# Redesigning a nanobody against lithostathine-1-beta-like

The target is lithostathine-1-beta-like, from Percomorphaceae.

Target sequence: MLIYFHSAAVSGNDCGLRFYQKHKSWIDALQHCHNKNSTLVQITNQRVQDAVNSVLQNKSGLDGGVWIGLERSIFGVNVPWQWISGERVKEPHWSSSAFVDPLNNHCGKVIHVKESQEFKWLDEDCHKELPFICQGSLELSQSHHLGLGHLSLSPSPLIAQFRRATSSW

Starting nanobody: QVQLVESGGGLVQAEGSLRLSCLVSGDIFDDYSLGWYRQAPGKQREFVARIDDDDDTKYADSVRGRFTISKDNSKKTLYLQMGSLQPEDTAVYYCRLLYDRDYWGQGTQVTVSS

In silico complex, binder last:
């Protein structure tokens, strides 16, 4: 009975989410999403969080977590986490286990907390290879926002640093 | 931009009670996770209690049944009601907020005399 839910068609597709089971580093996952005219999912409110939860309910192999579009610059001291659009985090869902290695963990993932049956956010090493969720621009195209930088696919400061670091080595 | 200020600490006799407050100031929205930690002299900071963004609570075993965490979103205030206090509860108590980054308050001293 619980398996009969139209999970992706009802909740996940309302926000344009697509799960990819192949494991990639955070930057490679982002590039994959970009190649699909999408980006890593930005969980900016509870509606998107519910859609993520629905997409993940029937997936296996999630023990290491699932990449989302959450990142923190390695430049600066105690800088805030933000979405890849540059939007600040406003409705966080952090695990209480977050931030144990803040010097090394600059990318965000979703984990399943078995005790509570909740999906929570956790910081992680960006080089770890994980499955990931892309978010399409379905919501964006319906809004028709002209000239807004919030939906730009321009790389964050972290992404720009990765690209520069790989060019001359 | 976000600050945490603890208050309500002090000296209390064993078996007494105290209520700690943590005022959260700054530009924040609802649905945040708040917690209390403490650090006794010569020891590592340890978890005491937390209240999650969905109001679920968790307590360290050493305080379960004696301490109660709560929050008042309209006042942006986290509370820790401490009852049946023992000398072993003597510590600096810190408020923690998991929001767009990890925030800590300055701490408030609780001293339980025997």
């Amino acid at each position: 009975m619980l398996i009969y839910f139209h999970s992706a068609a009802v909740s996940g597709n309302d926000c344009g989410l697509r799960f990819y089971q192949k494991h990639k580093s955070w930057i490679d996952a982002l590039q994959h999403c970009h190649n699909k005219n999408s980006t890593l999912v930005q969980i900016t409110n509870q509606r998107v969080q519910d859609a993520v939860n629905s997409v993940l309910q029937n997936k296996s192999g999630l023990d290491g977590g699932v990449w989302i579009g959450l990142e923190r610059s390695i430049f600066g001291v105690n800088v805030p986490w933000q979405w890849i659009s540059g939007e600040r985090v406003k409705e966080p869902h952090w695990s209480s286990s977050a931030f144990v290695d803040p010097l090394n963990n600059h990318c965000g993932k979703v984990i399943h907390v078995k005790e509570s049956q909740e999906f929570k956010w956790l910081d992680e090493d960006c080089h770890k290879e994980l499955p990931f969720i892309c978010q399409g621009s379905l919501e964006l195209s319906q809004s028709h926002h002209l000239g807004l930088g919030h939906l730009s696919l321009s790389p964050s400061p972290l992404i720009a640093q990765f690209r520069r670091a790989t060019s001359s080595w | 931009q976000v600050q945490l200020v603890e208050s309500g600490g002090g000296l209390v006799q064993a078996e007494g009670s105290l209520r700690l407050s943590c005022l959260v100031s700054g530009d924040i929205f609802d649905d945040y996770s708040l917690g209390w930690y403490r650090q006794a002299p010569g020891k590592q900071r340890e978890f005491v209690a937390r209240i999650d963004d969905d109001d679920d609570t968790k307590y360290a075993d050493s305080v379960r049944g004696r301490f109660t965490i709560s929050k008042d979103n309209s006042k942006k205030t986290l509370y820790l009601q401490m009852g049946s206090l023992q000398p072993e509860d003597t510590a600096v108590y810190y408020c923690r907020l998991l929001y767009d980054r990890d925030y800590w308050g300055q701490g408030t001293q609780v001293t339980v005399s025997s």

All structures and binding outcomes here are computed, not measured.

## Round 1: R101L and D102E

In CDR3, R101 rests against target N78 and P80 and hydrogen-bonds to the N78 backbone, though it lies near the like-charged target R88. Binder D102 leans on target F99.

The variant is a poorer predicted binder, so the starting design remains the parent. No reliable pose emerges. Leucine cannot make the arginine's hydrogen bond, which may outweigh any relief from repulsion, but the two swaps are not separated.

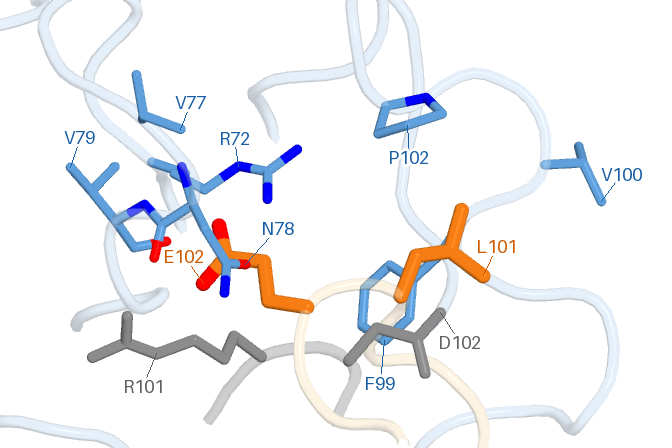
R101L and D102E overlaid on the parent's pose, with old side chains gray, new ones orange, and target residues including N78 and F99 blue. The close-ups each come from a single predicted structure, whose polar contacts are dashed; the discussion ignores those that don't recur across predictions.

## Round 2: F29L and D53E

F29 in CDR1 lies against target K90, while D53 in CDR2 only grazes target P92 and H93.

The pair underperforms in silico and is dropped. Its placement is uncertain, but leucine may offer the lysine's aliphatic stem less surface than a ring does.

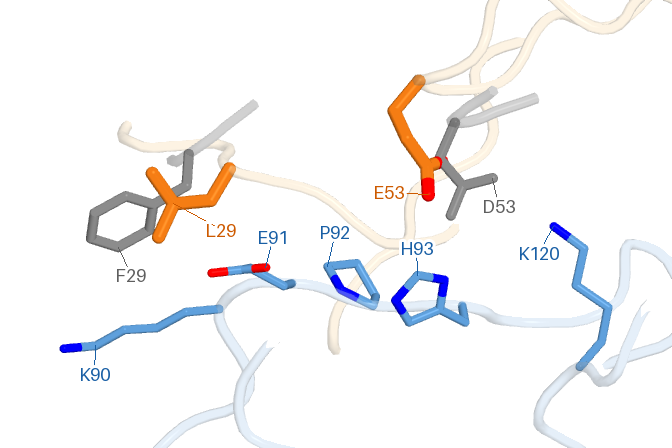
F29L and D53E on the parent's pose, near target K90, P92 and H93.

## Round 3: D54T and D100I

D54 in CDR2 sits near another acid, target E118. D100 in CDR3 contacts target P80, pairs backbones with W81 and forms a salt bridge with R88.

These swaps are predicted to destabilize the complex, and the parent stands. The new contacts are unresolved. Isoleucine cannot keep the salt bridge, and its branching might disturb the backbone pairing.

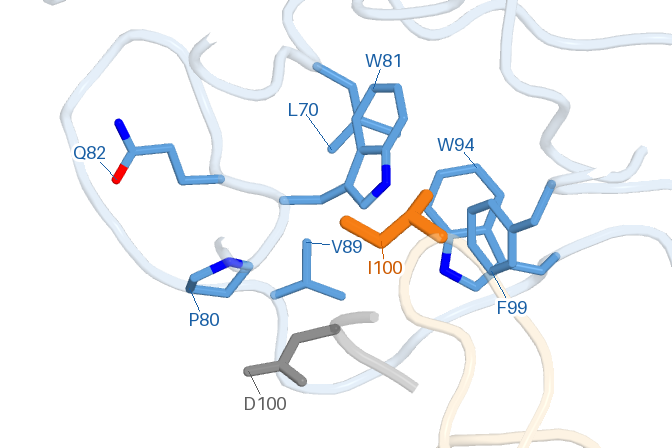
D100I superimposed on the parent's pose, beside target P80 and W81.

## Round 4: Y99V

Y99 in CDR3 lies across target K90 and P92. Its hydroxyl hydrogen-bonds to the K90 backbone, and its own backbone bonds to target W94.

Valine is inferior by the score and is not kept. There is no dependable pose, but this lone swap implicates the tyrosine side chain: valine is probably too short to cover the same surface.

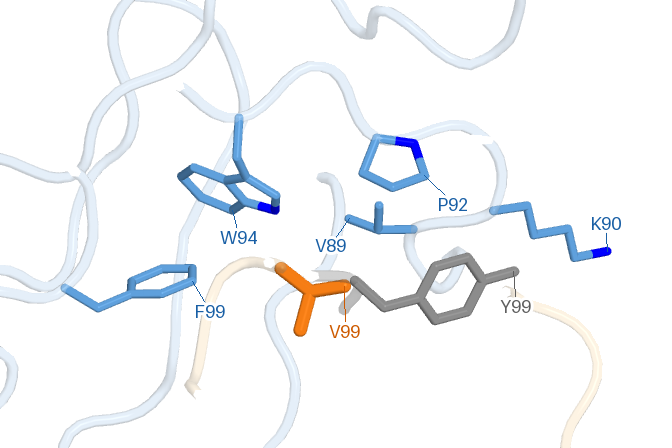
Y99V on the parent's pose, with target K90, P92 and W94.

## Round 5: D53T and D56F

Both swaps remove CDR2 acids. D53 brushes target P92 and H93, and D56 lies near the like charge of target E118.

The result is a poorer predicted binder, leaving the parent unchanged. With no trustworthy placement, the cause is unclear, though simply shedding negative charge appears insufficient.

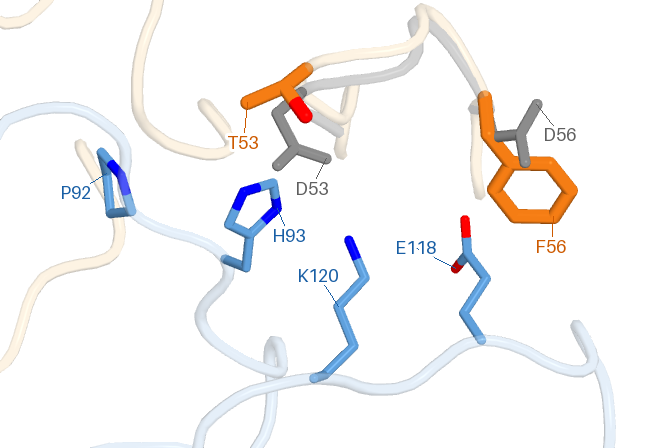
D53T and D56F overlaid on the parent's pose, near target H93, E118 and K120.

## Round 6: R50H and D53Y

R50 in CDR2 touches and hydrogen-bonds to target S96. Binder D53 has only its glancing contact with target P92 and H93.

This variant outperforms the parent in silico and replaces it. H50 still touches target S96, without the hydrogen bond. Y53 packs against and hydrogen-bonds to target H93, and binder D52 gains a salt bridge with target K120. The ring plausibly fills space that aspartate leaves open, although the credit belongs to the pair.

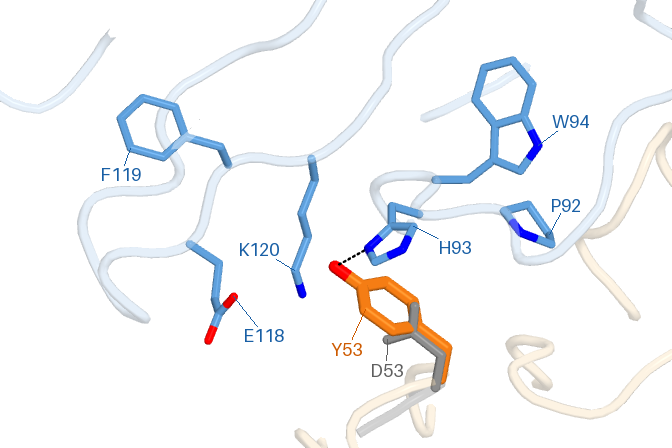
D53Y with target P92, H93 and K120.

## Round 7: F29Y and L98V

Binder F29 contacts target K90 in the starting model, where L98 in CDR3 nestles against target W94 and F99.

The variant is a far poorer predicted binder and is discarded. It cannot be placed with confidence. Valine may fall short of the two aromatic residues, though the hydroxyl added at binder position 29 could also contribute.

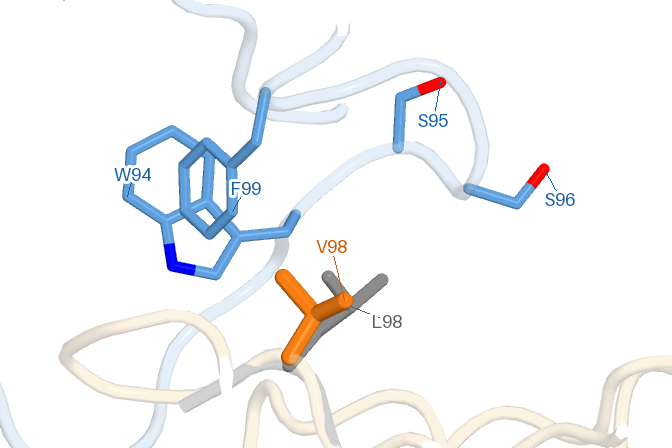
L98V on the parent's pose, near target W94 and F99.

## Round 8: Y32V

Y32 in CDR1 makes no persistent contact with the target.

The swap is superior by the score and joins the parent. V32 makes no lasting contact either, so the contacts do not explain the gain. An effect on loop shape is one possibility.

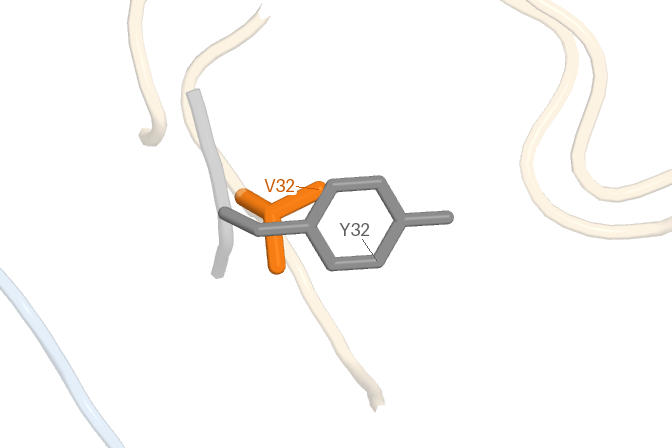
Y32V, with no target residue close enough to be drawn.

## Round 9: Y53D and Y99W

Binder Y53 packs and hydrogen-bonds with target H93. Binder Y99 covers target K90 and P92 and bonds to K90 and W94.

Together the swaps underperform in silico, and both tyrosines stay. Yet W99 preserves the old contacts, and D53 keeps target H93 while adding a salt bridge to K120. Binder V32, S33 and D54 gain contacts too, but binder R96 loses its hydrogen bond to the target S96 backbone. The bulkier indole may shift the fit, though the contacts give no clear answer.

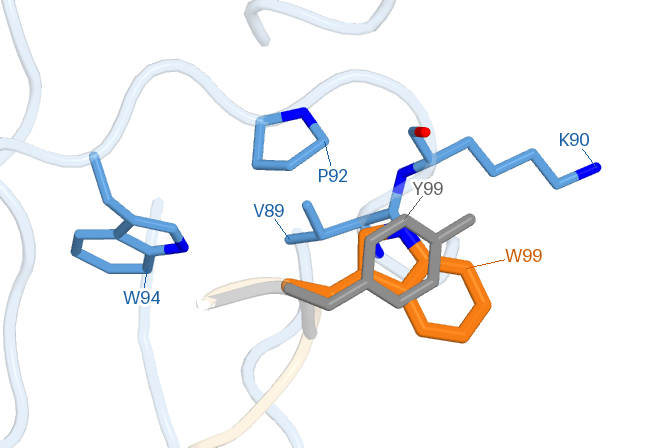
Y99W beside target K90, P92 and W94.

## Round 10: D56E and R101T

Binder D56 is near target E118. Binder R101 spans target N78 and P80, bonding to the N78 backbone.

By the score this pair is inferior, and neither swap is retained. E56 still faces a like charge. T101 touches and hydrogen-bonds to target N78 and escapes R88, but gives up P80. As in round 1, arginine's reach may matter.

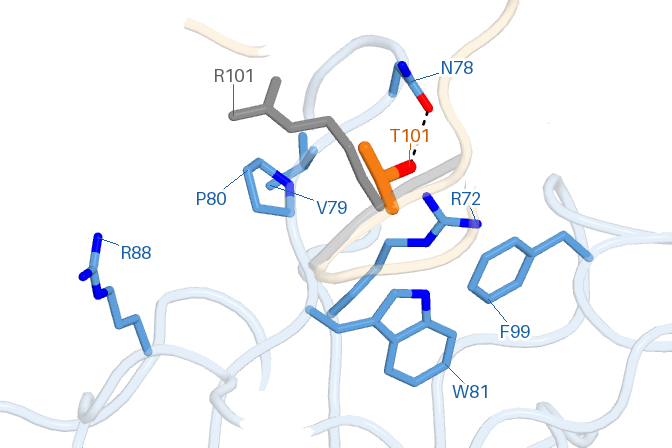
R101T with target N78, P80 and R88.

## Round 11: R96P and Y99K

At the base of CDR3, R96 hydrogen-bonds to the backbone of target S96 and A98. Binder Y99 holds its place on target K90 and P92.

The swaps are predicted to destabilize the complex severely and are rejected. No credible pose is found. Proline may distort the loop's base, while lysine removes the ring and brings positive charge toward target K90.

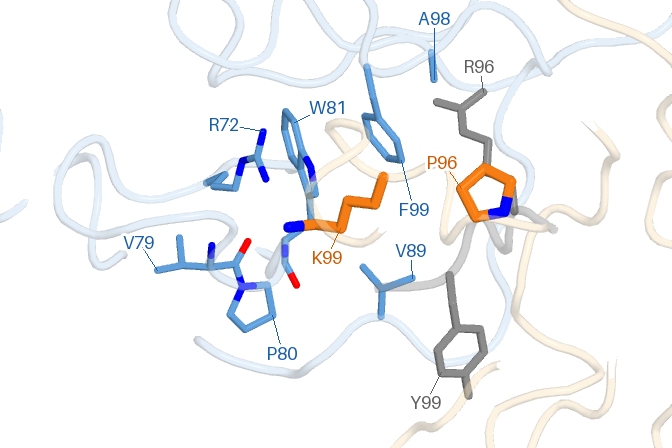
R96P and Y99K superimposed on the parent's pose, with target W81, A98 and F99.

## Round 12: D31I and D102E

D31 in CDR1 has no stable partner in the parent. D102 in CDR3 touches target F99 and bonds through its backbone to target N78.

This is a better predicted binder and becomes the parent. I31 now rests on target P92, and E102 keeps the aspartate's contacts. Binder Y53 loses its hydrogen bond to target H93 but reaches K120, and binder Y99 loses its bond to target K90. Nonpolar contact with the proline is a plausible source of the gain, though neither swap is tested alone.

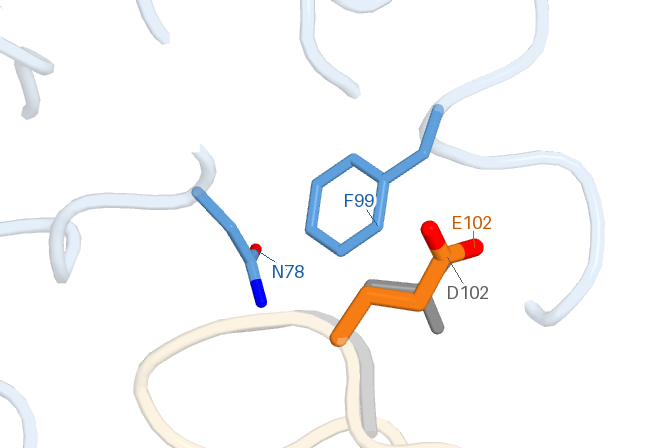
D102E beside target N78 and F99.

## Round 13: S33T and Y53D

S33 in CDR1 hydrogen-bonds to the target W94 backbone, and binder Y53 lies against target H93 and K120.

In silico the variant underperforms, so the parent holds. T33 keeps the bond and adds contact with target S96. D53 hydrogen-bonds to target H93 and forms a salt bridge with K120, while binder D54 meets target E118. Crowded acids and lost ring packing may outweigh the new polar bonds.

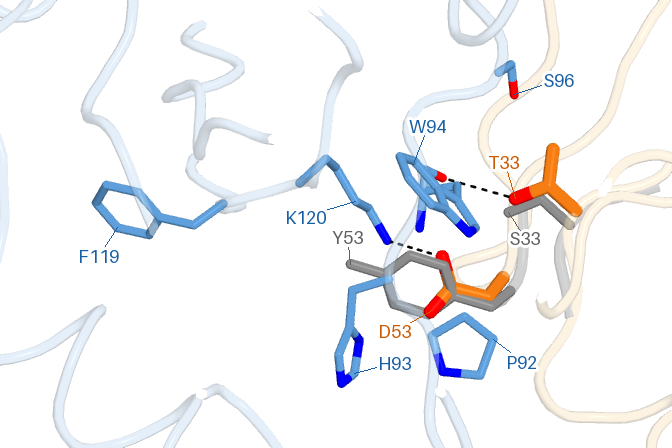
S33T and Y53D with target H93, W94, S96 and K120.

## Round 14: S33T and D56N

Binder S33 bonds to the target W94 backbone, and in this parent D56 forms a salt bridge with target K120.

The combination is inferior by the score and is set aside. T33 again reaches target S96, N56 trades the salt bridge for a hydrogen bond to target E118, and binder Y53 regains its bond to target H93. S33T is shared with round 13, which makes the extra methyl a suspect without isolating it.

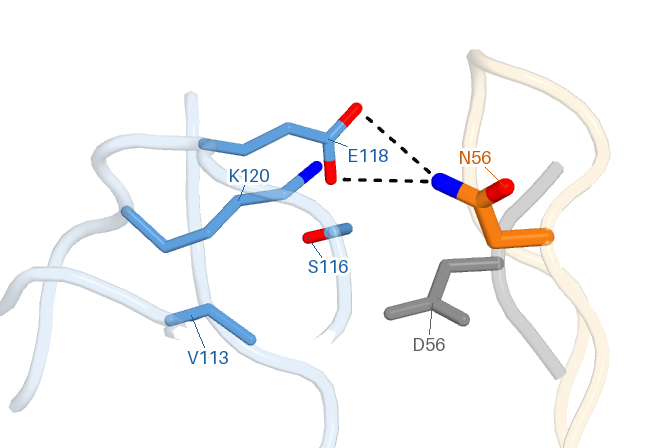
D56N near target E118 and K120.

## Round 15: D56V and R96Y

Binder D56 pairs with target K120, and binder R96 bonds to the backbone of target S96 and A98.

The swaps are predicted to stabilize the complex, and both are kept. V56 contacts target E115 and bonds through its backbone to target S96, while Y96 merely skims target F99. Binder K58 settles against target S96 and S97, and binder Y99 recovers its bond to target K90. A reseating of the loops may repay the lost polar contacts, and either swap could drive it.

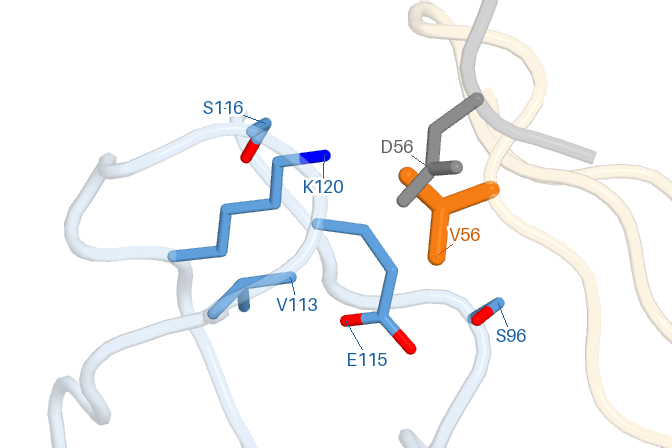
D56V with target S96, E115 and K120.

## The final design

The round 15 variant is the best overall and a far better predicted binder than the start, with a confidently modelled interface. It carries D31I, Y32V, R50H, D53Y, D56V, R96Y and D102E.

Final sequence: QVQLVESGGGLVQAEGSLRLSCLVSGDIFDIVSLGWYRQAPGKQREFVAHIDYDDVTKYADSVRGRFTISKDNSKKTLYLQMGSLQPEDTAVYYCYLLYDREYWGQGTQVTVSS

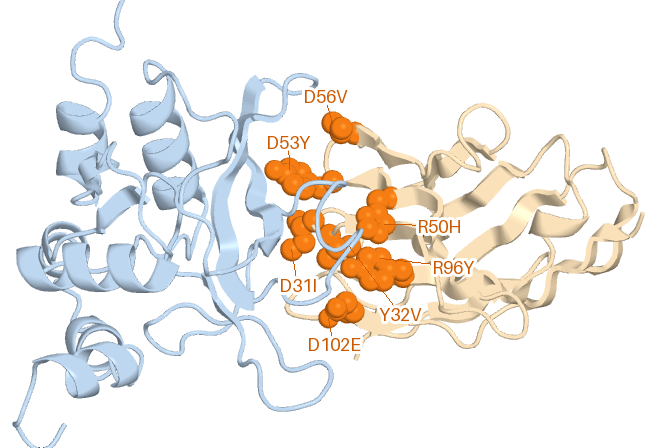
The final complex, with the target pale blue, the binder pale orange and side chains that differ from the start as orange spheres.

## What this target wants

The predictions favor a largely preserved CDR3: leucine at 98 against target W94, tyrosine at 99 across target K90 and P92, aspartate at 100 pairing backbones with target W81, and arginine at 101 along target N78 and P80. Glutamate at 102 forms a salt bridge with target R72 in the final model.

In CDR1 and CDR2 they favor several uncharged side chains, all introduced in paired swaps: isoleucine at 31 on target P92, histidine at 50 on target S96, tyrosine at 53 on target H93 and K120, and valine at 56 by target E115. Valine at 32 helps without steady contact. Binder D52 and D54 complement target K120, while framework Y37 and F47 meet target F99 and V100.

The predictions argue most directly against shrinking binder Y99 to valine. Paired swaps also caution against shortening binder L98, replacing F29, D100 or R101, restoring aspartate at 53, and placing threonine at 33 or proline at 96. Extra hydrogen bonds or salt bridges alone do not ensure a better predicted binder.